The target is the chemotaxis protein CheX from Rhodobacterales.

Target sequence: MNNHFDLPERLNHQGARHLYAALLGMPPGDTTLNAGGVTFVGGLALQVLLSAAAQWRSRGFRFDCLTMSPAFTDDIARMGVDPKELREIGSHAADYSCH

Starting binder: MKAFDEIKNLIKSGKFNAKKVKKILKSNAGESEAVKAFLKAFEALVKIKKLIKEGKLTKKNFKKTFDKLFKAFDKIDESGEDIYDLWEEIFRVA

All structures and effects here are computed rather than measured, with each effect judged by comparing predicted interfaces.

## Mutant 1: F66I + E88S

F66I + E88S leaves predicted binding about the same, so the starting binder remains the parent. In binder helix 4, F66 lies against target Y20, Q47, V48 and S51, whereas isoleucine reaches only Y20 and V48. In helix 5, serine at 88 still touches target M79 but gives up the salt bridge to R78. Neither the ring nor that bridge seems essential, although new contacts from binder I48 and L57 may compensate.

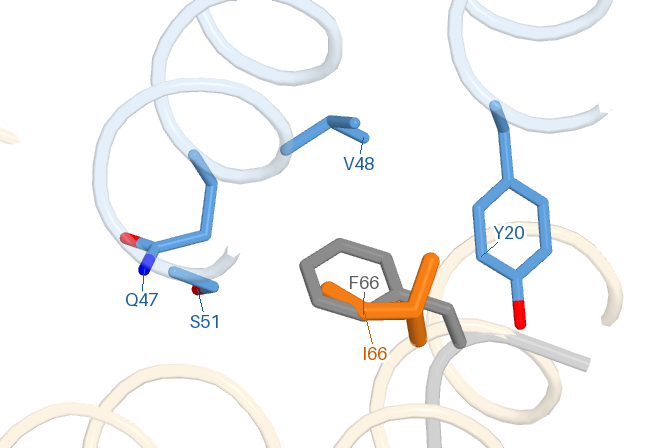
Binder F66I beside target Y20, Q47, V48 and S51, with the old side chain gray, the new one orange and target residues blue. The close-ups each come from a single predicted structure, whose polar contacts are dashed; the text counts only contacts that most of the models share.

## Mutant 2: I48W + Y84Q + R92W

I48W + Y84Q + R92W underperforms the parent in silico and is dropped. Both tryptophans add contacts: W48, in helix 3, reaches target L50 and hydrogen bonds to S51, while W92 extends to target G80. Meanwhile, Q84 leaves target H13 for F40, and binder L57, F62 and F70 each lose some contact. The bulky rings may disturb the surrounding fit, but their effect cannot be separated from that of Y84Q.

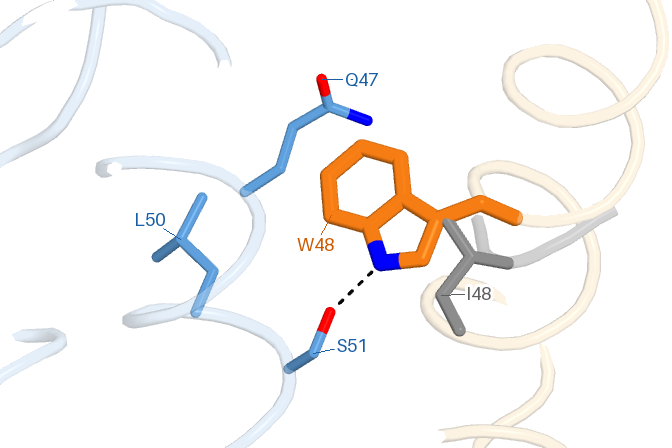
Binder I48W with target Q47, L50 and S51.

## Mutant 3: K63R + F73M

K63R + F73M is predicted to be harmless but brings no gain, and the parent stays. Like lysine, arginine at 63 rests against target L24 and hydrogen bonds to Y20 through its backbone, which needs no particular side chain. Methionine at 73 only grazes target H13 and R17, where phenylalanine sits against H13 and L44. The contacts do not explain why that loss is tolerated.

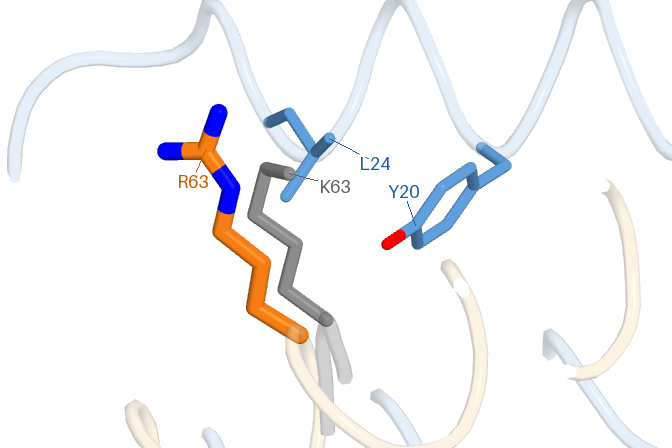
Binder K63R near target Y20 and L24.

## Mutant 4: F70L + E88D

Predicted binding is stronger with F70L + E88D, which becomes the parent. Leucine at 70 keeps helix 4 against target R17, Y20 and L44 while letting go of A16 and V48. The shorter acid at 88 trades target R78 and M79 for contact with G42 and a hydrogen bond to the G43 backbone. Glycines leave the main chain accessible, which plausibly suits aspartate, though either mutation could account for the gain.

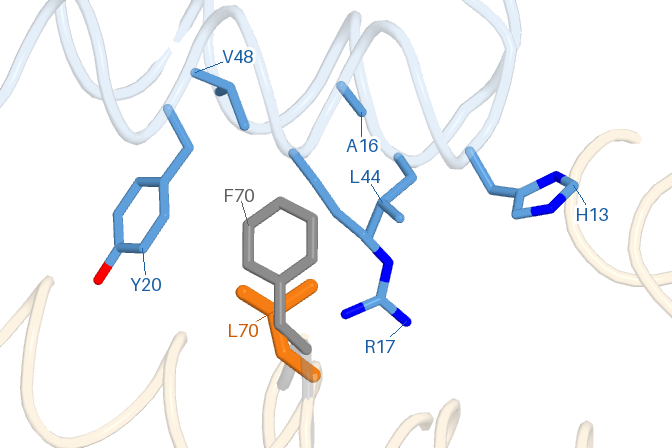
Binder F70L among target H13, A16, R17, Y20, L44 and V48.

## Mutant 5: T58S + K63E + D88E

T58S + K63E + D88E is expected to reduce affinity sharply and is discarded. Loop position 58 hardly meets target Q55 either way, and E63 keeps target L24 while regaining a backbone hydrogen bond to Y20. Restoring glutamate at 88 swaps target G42 and the G43 hydrogen bond for M79. Together with the previous mutant, this suggests that aspartate matters at 88, but the charge reversal at 63 may also contribute.

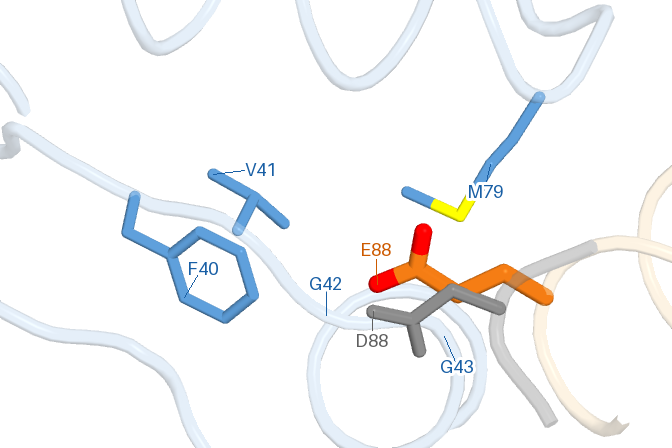
Binder D88E with target F40, V41, G42, G43 and M79.

## Mutant 6: L57M + F66N + Y84E

L57M + F66N + Y84E outperforms the parent in silico, and all three mutations carry forward. In the parent, loop residue L57 touches only target S51. The longer methionine also covers target A54 and Q55, and its backbone hydrogen bonds to S58. N66 gives up target L44 and V48 but stays against Y20 and hydrogen bonds to S51, while E84 largely withdraws from target H13. Better loop coverage and a polar partner for the serine are both plausible reasons, and neither is tested alone.

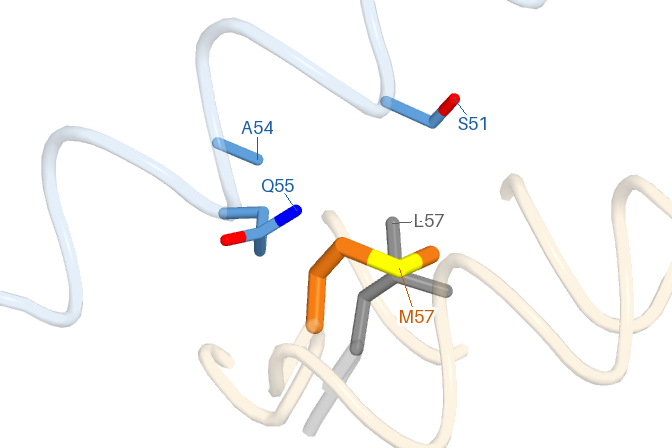
Binder L57M alongside target S51, A54 and Q55.

## Mutant 7: I52L + K59P

I52L + K59P is computed to be neutral and is not adopted. In helix 3, leucine at 52 retains target L50 but loses S51 and A54. Proline at 59 removes a positive charge near target R59 and touches both Q55 and R59. That ought to ease repulsion, but binder M57 also loses its hydrogen bond to target S58, so gains and losses may cancel.

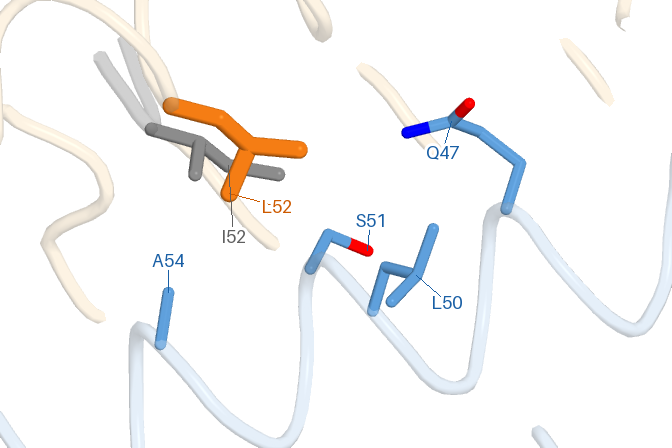
Binder I52L near target Q47, L50, S51 and A54.

## Mutant 8: K63Q

With K63Q, predicted binding is essentially unchanged, and the parent keeps its lysine. Glutamine preserves the backbone hydrogen bond to target Y20 and adds contact with L24. A positive charge therefore seems unnecessary at this position.

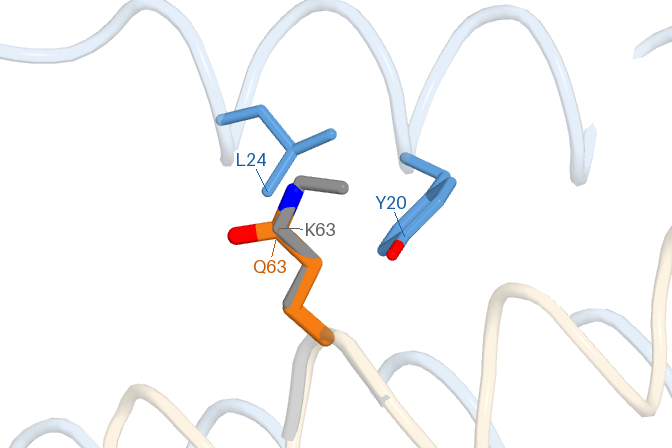
Binder K63Q beside target Y20 and L24.

## Mutant 9: K71V

K71V performs on a par with the parent in silico and is left behind. This helix 4 lysine only brushes target R17, and valine makes no consistent contact, as fits a position at the edge of the interface.

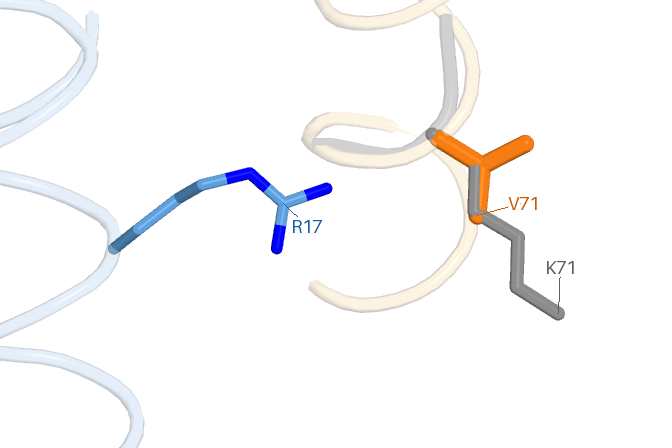
Binder K71V and target R17.

## Mutant 10: D67T + L70V

D67T + L70V is not expected to shift affinity appreciably, so the parent stands. Threonine at 67 maintains hydrogen bonding to target Y20 and adds a backbone bond to it. Valine at 70 still meets target Y20 but falls short of R17 and L44. Either those contacts matter little or the change at 67 makes up for them.

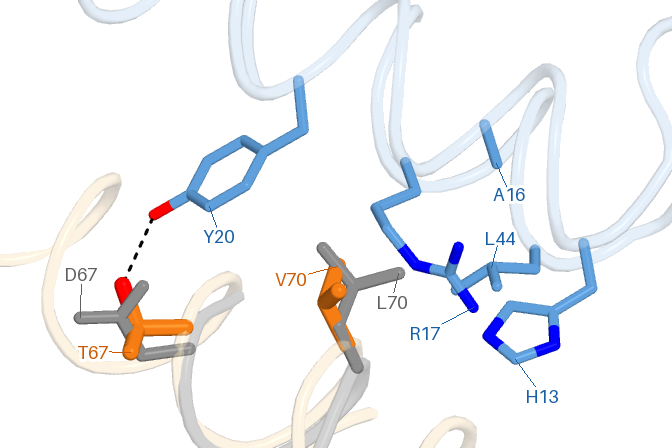
Binder L70V and D67T with target H13, A16, R17, Y20 and L44.

## Mutant 11: K59E + F91Y

K59E + F91Y is computed to be unfavorable and is rejected. Glutamate at 59 turns a like-charge pairing with target R59 into a salt bridge, which looks attractive. In helix 5, tyrosine at 91 hydrogen bonds to target Q47 but loses L50 and V81. A hydroxyl may be poorly accommodated in this mostly hydrophobic patch, though neither mutation is isolated. New polar bonds evidently do not guarantee a better prediction.

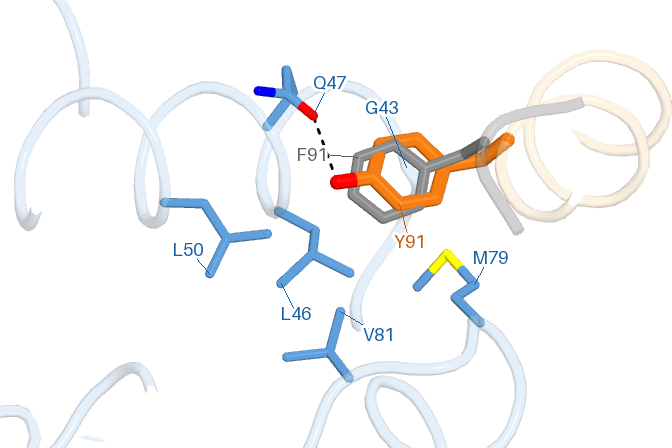
Binder F91Y among target G43, L46, Q47, L50, M79 and V81.

## Mutant 12: L69H + F73Q + D74Y

Predicted binding is weaker for L69H + F73Q + D74Y, so none of these helix 4 mutations is kept. H69 and Q73 retain their target neighbors, and H69 adds a hydrogen bond to target Q47, but both put polar groups against the target's hydrophobic L44. Y74 touches target R17 without the aspartate's salt bridge or its hydrogen bond to H13. Burying polar groups and losing the charge pair could each be costly.

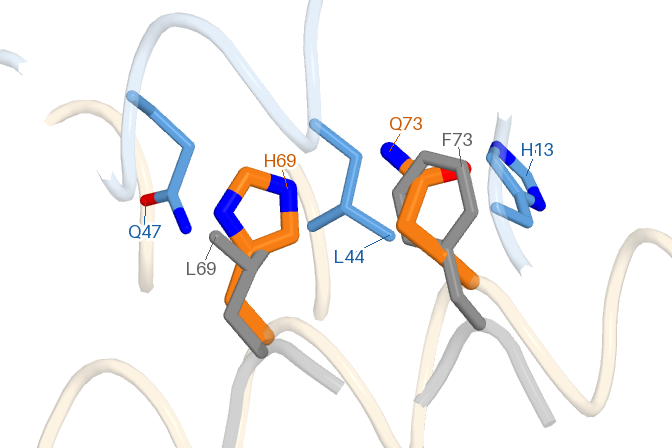
Binder L69H and F73Q near target H13, L44 and Q47.

## Mutant 13: K8A + K59P

K8A + K59P is predicted to be helpful and gives the new parent. Position 8, in helix 1, has no consistent target contact before or after. P59 again meets target Q55 and R59 without the lysine's repulsion, and it sits at the start of helix 4, where proline is usually well tolerated. Elsewhere, binder D77 gains a salt bridge to target R17 as binder D74 loses its bond to target H13. Proline seems the likelier contributor, perhaps masked earlier by I52L, but an indirect effect of K8A remains possible.

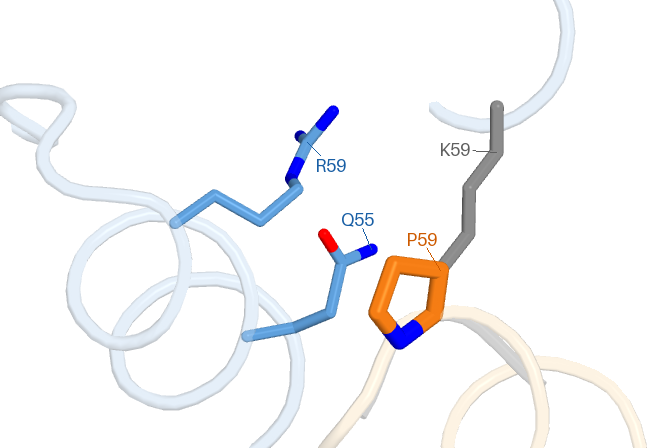
Binder K59P beside target Q55 and R59.

## Mutant 14: K49N + F62L + F73D

K49N + F62L + F73D underperforms by a wide margin in silico and is set aside. Leucine at 62 keeps target S51, A52 and Q55 but no longer reaches Y20. N49, in helix 3, gains a hydrogen bond to target Q47. D73 bonds with target H13 and R17, yet it also places a charge against L44, and binder D77 loses its salt bridge. The missing aromatic contact and the charge on a hydrophobic surface are both reasonable suspects.

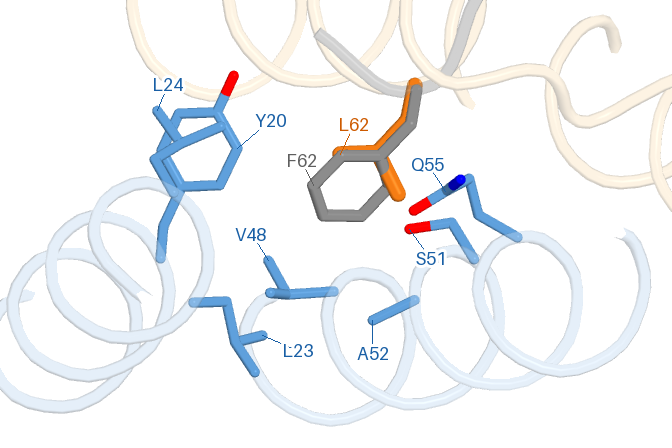
Binder F62L with target Y20, L24, S51, A52, Q55 and neighbors.

## Mutant 15: F91V

F91V is expected to enhance affinity and joins the parent. Phenylalanine at 91 spans target L46, Q47, L50, M79 and V81, whereas valine touches only G43. As the only mutation, it earns the credit, but the shrinking contacts do not explain the gain. One possibility is that a smaller side chain lets helix 5 settle more comfortably near target G43.

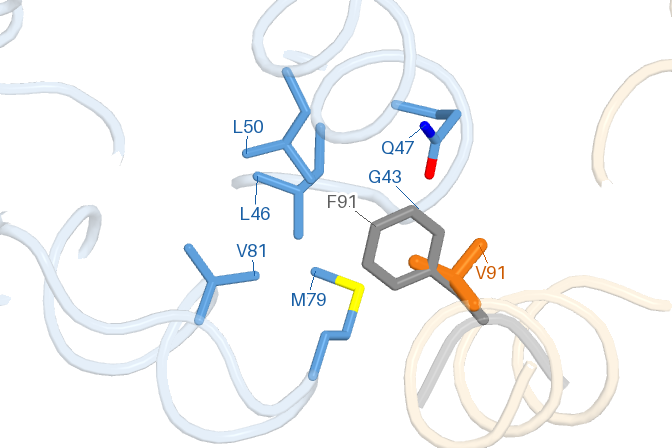
Binder F91V with target G43, L46, Q47, L50, M79 and V81.

## Mutant 16: F73L

F73L is predicted to be very harmful, and phenylalanine stays. Leucine meets the same target residues, H13 and L44, so the direct contacts offer little explanation. Elsewhere, despite some gains, binder I48 and L69 lose target Q47, and binder E84 loses a hydrogen bond to target H13, hinting at a shifted fit. Since methionine is tolerated in mutant 3, the trouble may be leucine's branched shape or a dependence on the ring that is specific to this parent.

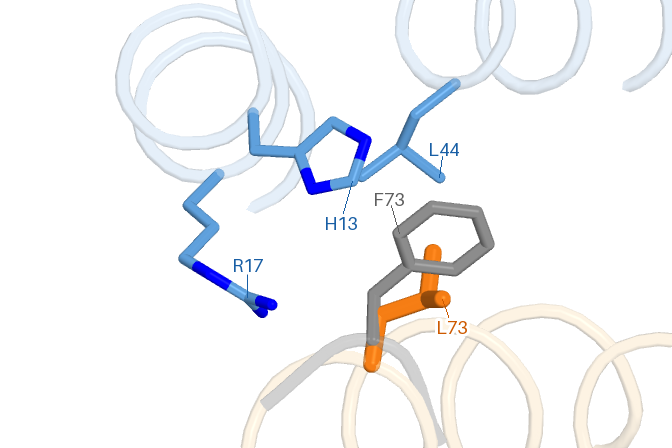
Binder F73L near target H13, R17 and L44.

## The resulting binder

The best design is mutant 15, which carries K8A + L57M + K59P + F66N + F70L + Y84E + E88D + F91V. It far outperforms the starting binder in silico, and its interface is predicted with confidence.

Final sequence: MKAFDEIANLIKSGKFNAKKVKKILKSNAGESEAVKAFLKAFEALVKIKKLIKEGKMTPKNFKKTNDKLLKAFDKIDESGEDIEDLWDEIVRVA

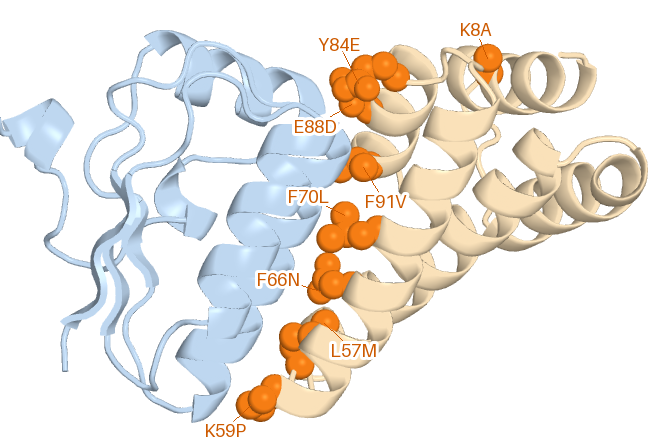
The whole final complex, with the target pale blue, the binder pale orange and side chains that differ from the start as orange spheres.

## What the predictions favor against CheX

Binder helix 4 carries much of the modelled interface. The predictions favor a hydrophobic face there, with F62 against target Y20 and A52, and L69, L70 and F73 around target L44. Polar binder residues complete it: N66 bonds to target S51, D67 to target Y20, and D74 and D77 to target R17. At one end, binder M57 and P59 cover the target helix from S51 to R59. Near target G43, the preference is for short side chains, with aspartate at 88 and valine at 91. Of the gains, only F91V is isolated, so the other preferences are less certain.

Binder position 71 tolerates valine, and 63 accepts arginine or glutamine. The clearest thing to avoid is leucine at 73. Combined mutants also argue against polar residues at 69 and 73, losing the ring at 62 or the acid at 74, tryptophans at 48 and 92, tyrosine at 91, and glutamate at 63 together with glutamate at 88. Overall, the predictions favor side chains of suitable size and polarity over those that simply add contacts.